# Designing a nanobody against a DUF1488 protein

Our target is a DUF1488 domain-containing protein from Methylobacteriaceae.

The target sequence: MSETIQDDFARYTFTVYPPPVPGLPWLSVCIGPDGYVLDSEAFATQAEAMTVTQKAQEVLLASIVRKCRRPADALMH

The starting nanobody, numbered sequentially along its chain: QVQLVESGGGLVQVGGSLRLSCVVSGSSRFPFLIGWYRQAPGKRREMVADIFFNGDASYAGSVKGRFTISRDNAKKTSYLQMNNVKPEDTGVYYCRLEMFREYWGQGTQVTVSS

Every structure here is a computer model, and every effect on binding comes from calculation rather than experiment.

## 1. S58Y

We begin in the nanobody's CDR2 loop, where Ser58 just grazes the target's Arg66, and put in a tyrosine.

Predicted affinity is essentially unchanged. The ring lies against both Arg66 and Lys67 of the target, but these long, flexible side chains may offer little reward for being covered. We keep the starting nanobody as the parent sequence, the best design so far, on which the next is built.

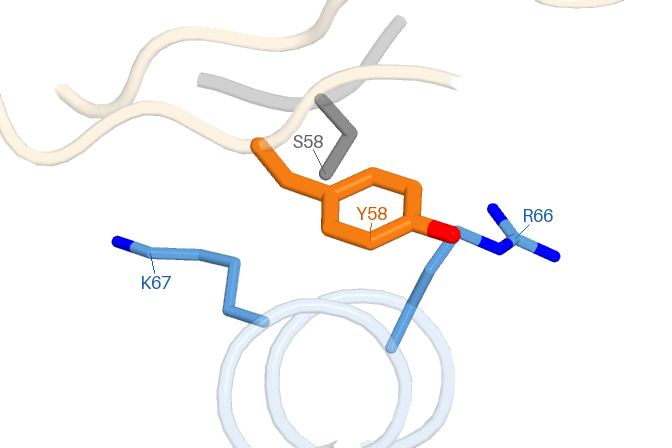
S58Y beside the target's Arg66 and Lys67, with the old side chain in gray, the new one in orange and target residues in blue. Here and below, any dashes link polar atoms that lie close in one sampled model; the discussion ignores those that don't recur across predictions.

## 2. F52W/S58Y

Now we pair that tyrosine with a tryptophan at position 52. In the parent sequence, this CDR2 position holds a phenylalanine resting on Leu60 and Ser63 of a target helix.

The predicted effect is neutral. Tyr58 again reaches the target's Arg66 and Lys67, while Trp52 keeps Ser63 but lets go of Leu60. Neither substitution is retained.

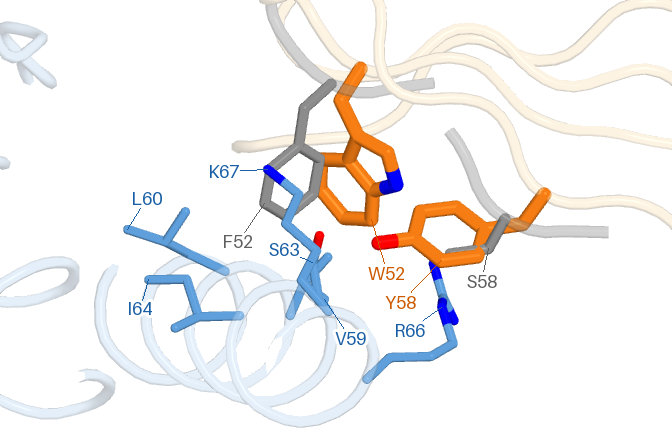
F52W/S58Y with the target's Leu60, Ser63, Arg66 and Lys67.

## 3. F32I

Over in CDR1, the nanobody's Phe32 also leans on the target's Leu60. This design makes it a smaller, branched isoleucine.

It is neither a better nor a poorer predicted binder. Ile32 meets the target's Leu38 instead, and the nanobody's Phe53 picks up the target's Tyr12. One hydrophobic contact has apparently been traded for others of similar worth, and the parent sequence stands.

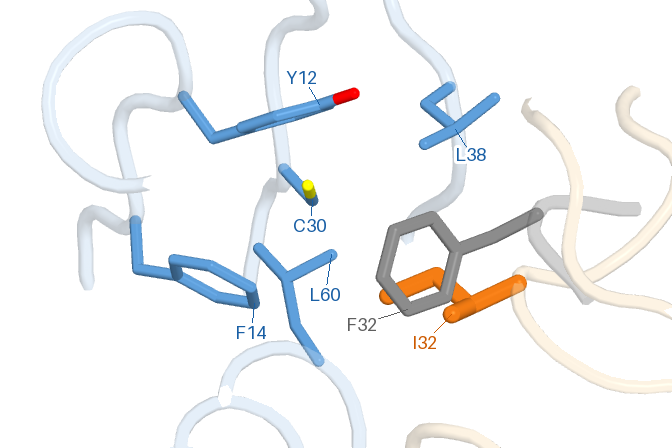
F32I among the target's Tyr12, Leu38 and Leu60.

## 4. R29K

Arg29, in CDR1, forms a salt bridge with the target's Asp39 and a hydrogen bond to the backbone of its Ser40. What happens with lysine?

Predicted affinity holds steady. Lys29 preserves both interactions and also pairs with the target's Glu41, while the nanobody's Phe53 gains Tyr12. Either positive side chain seems to suit this acidic strand, and we stay with arginine.

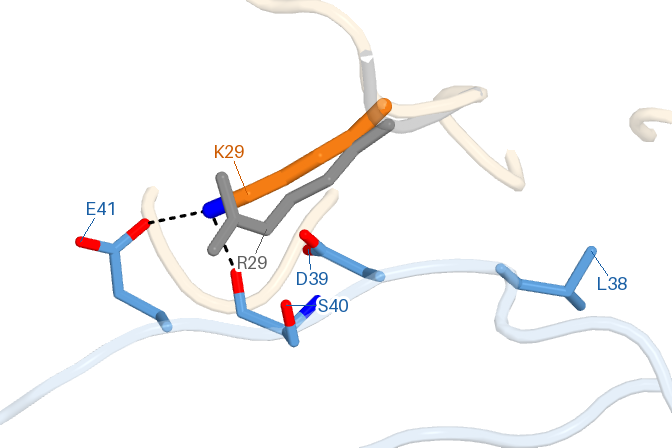
R29K near the target's Asp39, Ser40 and Glu41.

## 5. F32L

We return to the nanobody's Phe32, the neighbor of the target's Leu60, and try leucine.

Again, the predicted effect is negligible. Like isoleucine, leucine switches to the target's Leu38. The aromatic ring appears dispensable, though an ordinary aliphatic side chain offers no advantage, so the parent sequence remains.

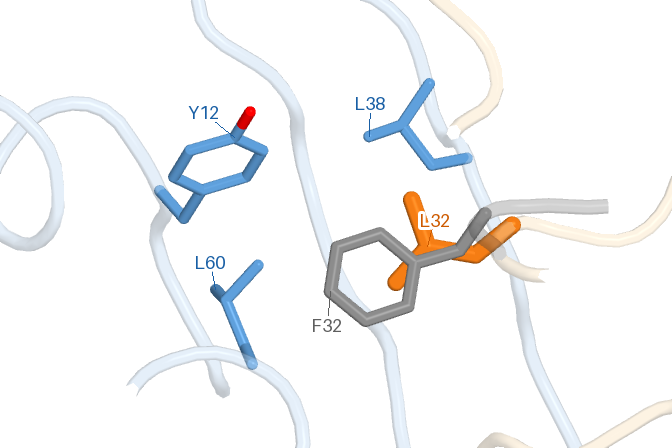
F32L with the target's Tyr12, Leu38 and Leu60.

## 6. R29K/F52W

Here two familiar substitutions come together. They replace Arg29, the partner of the target's Asp39 and Ser40, and Phe52, which sits against its Leu60 and Ser63.

Predicted affinity stays about level, and neither is kept. This time Lys29 makes no salt bridge and only skims the target's Tyr36 and Leu38. Trp52 keeps both helix contacts and hydrogen-bonds to Ser63, and the nanobody's Phe53 reaches Tyr12. Gains and losses may cancel, but we cannot separate them.

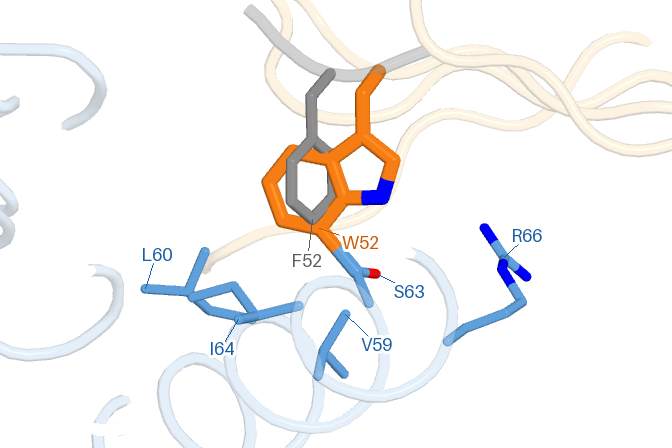
F52W near the target's Val59, Leu60 and Ser63.

## 7. S58E

The nanobody's Ser58 has only a glancing contact with the target's positively charged Arg66. This design gives it a negative charge, as glutamate.

We get a comparable predicted binder and keep the serine. Glu58 lies against Arg66 without forming a salt bridge, and the nanobody's Phe53 adds the target's Tyr12 and Pro33. Notice that placing opposite charges side by side does not ensure they pair.

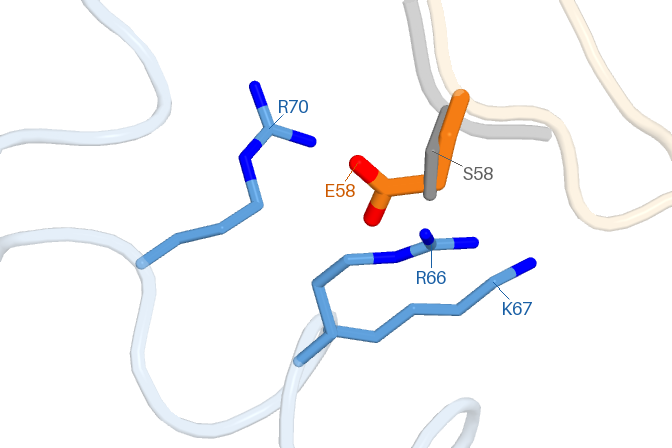
S58E beside the target's Arg66, Lys67 and Arg70.

## 8. F100L

Now to CDR3. Phe100 sits between the target's strands, touching Phe14, Ser28 to Cys30 and Asp39 to Glu41, and its helix, touching Val52, Thr53 and Ala56. We substitute leucine.

Predicted affinity decreases, and the design is dropped. The model cannot place this nanobody reliably, so we have no new contacts to read. Leucine is hydrophobic too, but it probably lacks the size and flat shape to fill this pocket.

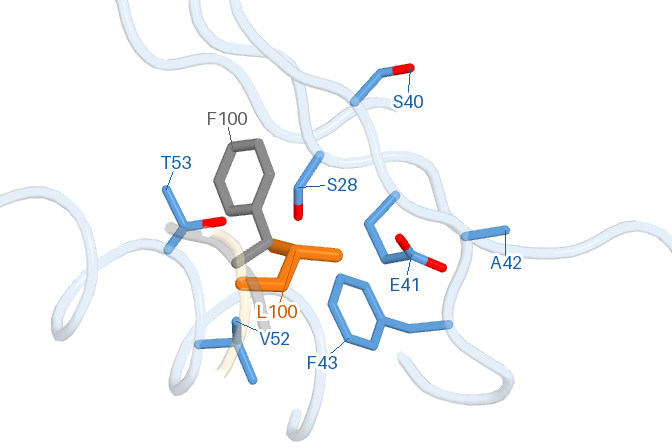
F100L, laid onto the parent's pose, among the target's Ser28, Ser40, Glu41, Val52 and Thr53.

## 9. L33F

Leu33, in CDR1, lightly brushes the target's Ser63. We enlarge it to phenylalanine.

There is no appreciable predicted effect. Phe33 meets the target's Val59, and the nanobody's Phe32 gains Leu38. There seems to be room for a ring here but little need for one, so leucine stays.

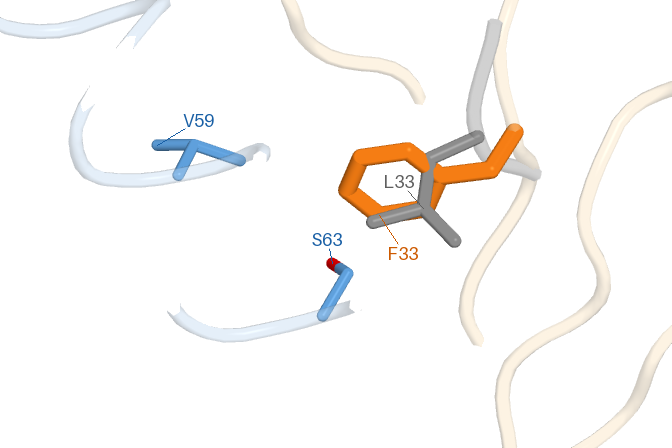
L33F next to the target's Val59 and Ser63.

## 10. F32Y/F100M

This design changes two phenylalanines. Phe32, against the target's Leu60, becomes tyrosine, and Phe100, in the pocket between strands and helix, becomes methionine.

The result is a poorer predicted binder, with no trustworthy docking arrangement, and we discard it. Given what leucine did at position 100, losing that ring is the natural suspect. But neither substitution is tested alone, so the tyrosine could contribute.

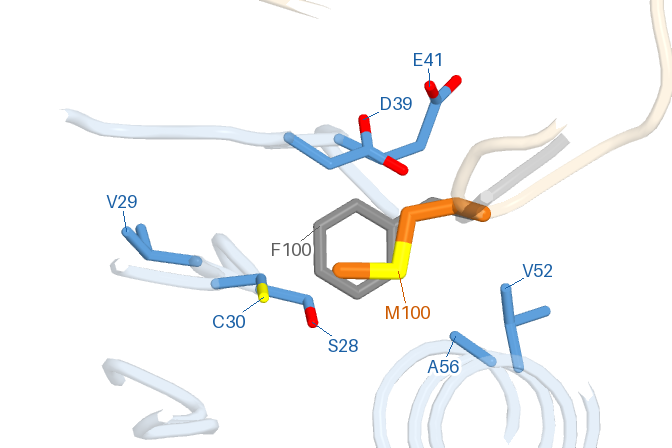
F100M with the target's Val29, Cys30, Asp39, Val52 and Ala56.

## 11. F32P

Next we replace the nanobody's Phe32, still resting on the target's Leu60, with proline, directly after its own Pro31.

Predicted affinity increases greatly, and this becomes the parent sequence. Pro32 nestles against the target's Leu38 and Asp39, and the whole nanobody shifts. Its Leu33 settles against Ser63, its Ser58 against Arg66, and its Asp50 forms a salt bridge with Lys67. Meanwhile, the side chains of its Phe52 and Met99 leave the target's Ser63 and Asp39, respectively.

Isoleucine and leucine also reached Leu38, so that contact alone is unlikely to be the reason. Proline restricts the backbone, and it may hold CDR1 in a shape that seats the other loops better.

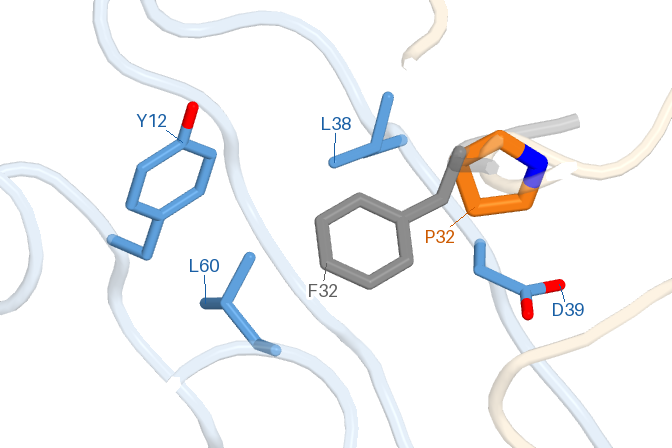
F32P with the target's Tyr12, Leu38, Asp39 and Leu60.

## 12. F52W

In the shifted pose, the nanobody's Phe52 touches the target's Tyr12, Leu60 and Lys67. We try tryptophan as a single substitution.

The predicted effect is negative, so phenylalanine stays. Trp52 keeps Leu60 and hydrogen-bonds to Ser63, but gives up Tyr12 and Lys67. Elsewhere, the nanobody's Asp56 takes over the Lys67 salt bridge from Asp50, its Leu33 loses Ser63 and its Met99 loses Leu60. In this setting, the bigger ring seems to disturb more than it adds.

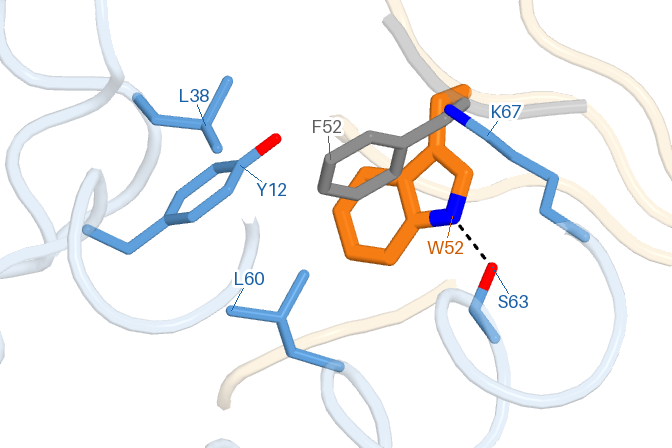
F52W among the target's Tyr12, Leu60, Ser63 and Lys67.

## 13. F53L/D56E

Staying in CDR2, we change Phe53, which touches the target's Leu38, to leucine, and Asp56, which touches its Lys67, to glutamate.

Predicted affinity decreases sharply, and we keep neither. Yet both new residues retain their partners, and the only contact lost is between the nanobody's Leu33 and the target's Ser63. The contacts don't explain a fall this large, and we cannot say which substitution causes it.

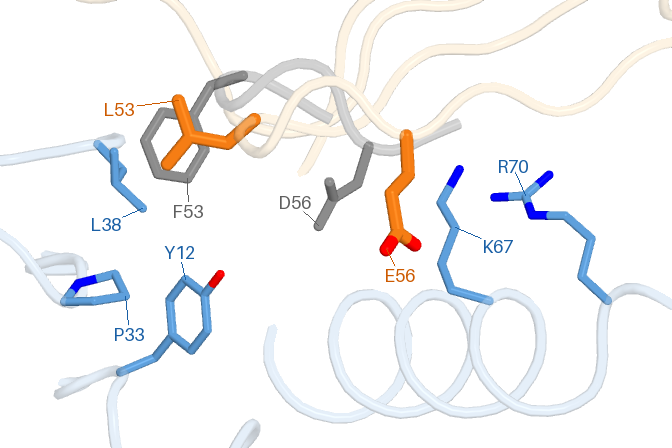
F53L/D56E with the target's Tyr12, Pro33, Leu38 and Lys67.

## 14. S58Y/M99F

Met99, in CDR3, lies against the target's Phe14, Cys30, Ala56 and Leu60, with a backbone hydrogen bond to Asp39. We make it phenylalanine, and also put tyrosine in place of Ser58, which now rests on the target's Arg66.

This design is a better predicted binder, and both substitutions enter the parent sequence. Tyr58 stays on Arg66, while Phe99 touches Phe14, Cys30, Asp39 and Ala56. The gain comes although the nanobody loses its Leu33 contact with Ser63, its Asp50 salt bridge with Lys67, and the backbone hydrogen bonds from positions 99 and 100 to Asp39.

A rigid ring may fill this hydrophobic patch better than methionine. Still, S58Y was neutral only in the earlier pose, so the credit belongs to the pair.

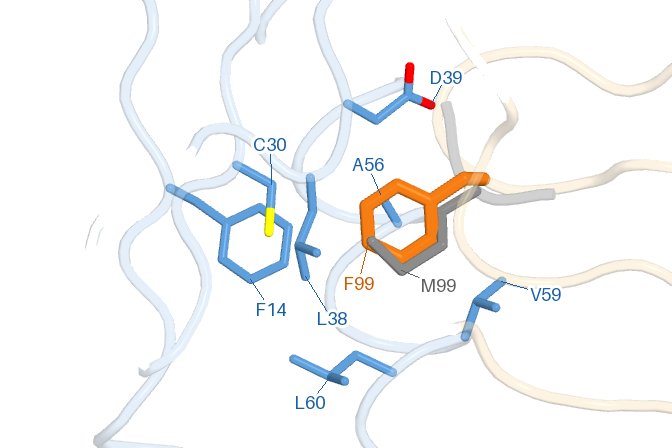
M99F among the target's Phe14, Cys30, Asp39, Ala56 and Leu60.

## 15. F99Y

Let us add a hydroxyl to the nanobody's Phe99, which touches the target's Phe14, Cys30, Asp39 and Ala56.

The predicted effect is strongly negative, and we keep phenylalanine. Tyr99 exchanges Ala56 for Val59 and Leu60, and the backbone hydrogen bonds from positions 99 and 100 to Asp39 return. Even so, the hydroxyl probably crowds the site or is buried without a partner. More hydrogen bonds need not mean a better interface.

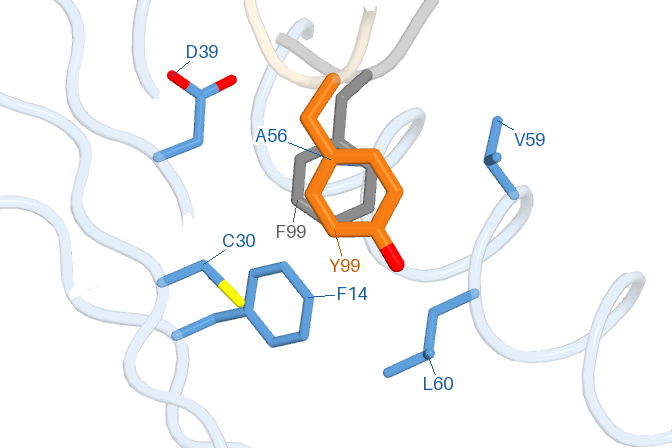
F99Y with the target's Phe14, Cys30, Ala56, Val59 and Leu60.

## 16. F52W

With Tyr58 and Phe99 in place, the nanobody's Phe52 contacts the target's Tyr12 and Leu60. We substitute tryptophan again.

Predicted affinity increases, and Trp52 joins the parent sequence. It keeps both partners, adds Ser63 and hydrogen-bonds to Tyr12. In design 12, the same substitution lost Tyr12 and bonded to Ser63 instead. Its value seems to depend on whether the surrounding residues let the ring reach Tyr12.

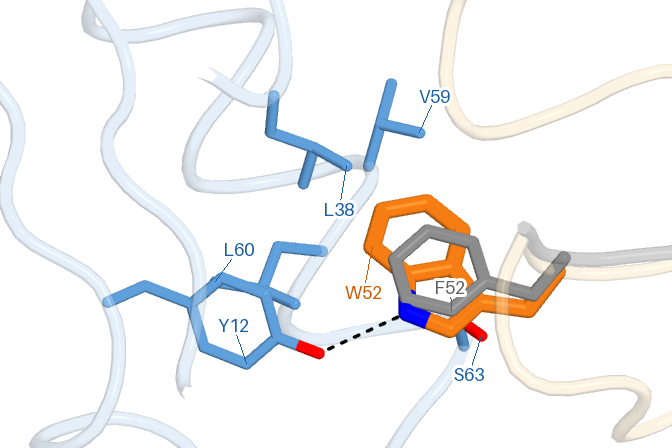
F52W with the target's Tyr12, Leu38, Leu60 and Ser63.

## 17. F99S

The nanobody's Phe99 now touches the target's Phe14, Cys30, Asp39, Ala56 and Val59. We replace it with serine.

This is a much poorer predicted binder, for which the model finds no dependable placement, and it is set aside. A small polar side chain presumably leaves the hydrophobic patch unfilled.

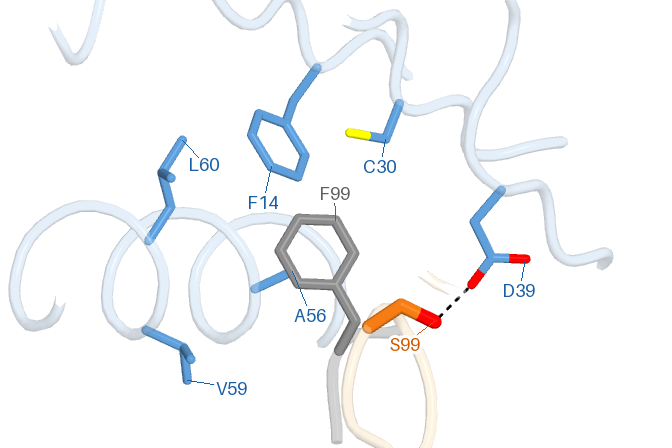
F99S near the target's Phe14, Cys30, Asp39, Ala56 and Val59.

## What this target wants

The best design overall is design 16, which carries F32P/F52W/S58Y/M99F. It is a far better predicted binder than the starting nanobody, and its interface is modelled with confidence.

Its sequence: QVQLVESGGGLVQVGGSLRLSCVVSGSSRFPPLIGWYRQAPGKRREMVADIWFNGDAYYAGSVKGRFTISRDNAKKTSYLQMNNVKPEDTGVYYCRLEFFREYWGQGTQVTVSS

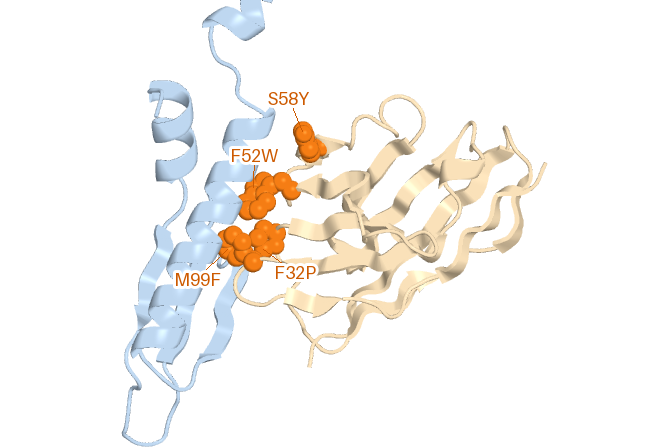
The final complex, with the target in pale blue, the nanobody in pale orange and the side chains that differ from the start as orange spheres.

Above all, the predictions favor two phenylalanines in CDR3, between the target's strands and helix. Phe100 fills the pocket lined by Val29, Cys30, Val52 and Ala56, and Phe99 covers Phe14, Cys30, Ala56 and Val59. They argue against leucine at 100, probably methionine too, and against tyrosine or serine at 99.

In CDR1, they favor proline at 32, against the target's Leu38 and Asp39. In CDR2, they favor tryptophan at 52 once Pro32, Tyr58 and Phe99 are present and it can hydrogen-bond to the target's Tyr12. Phe53 and Asp56 are best left alone, since even a conservative change to both is costly.

Around this core, the models pair the nanobody's Arg101 with the target's Glu41 and its Asp50 with Arg66, though neither is tested by substitution. Positions 29, 33 and 58 look tolerant, at least in the starting pose. What the predictions reward is a close hydrophobic fit and, apparently, the right loop shape, which an extra hydrogen bond or nearby charge does not replace.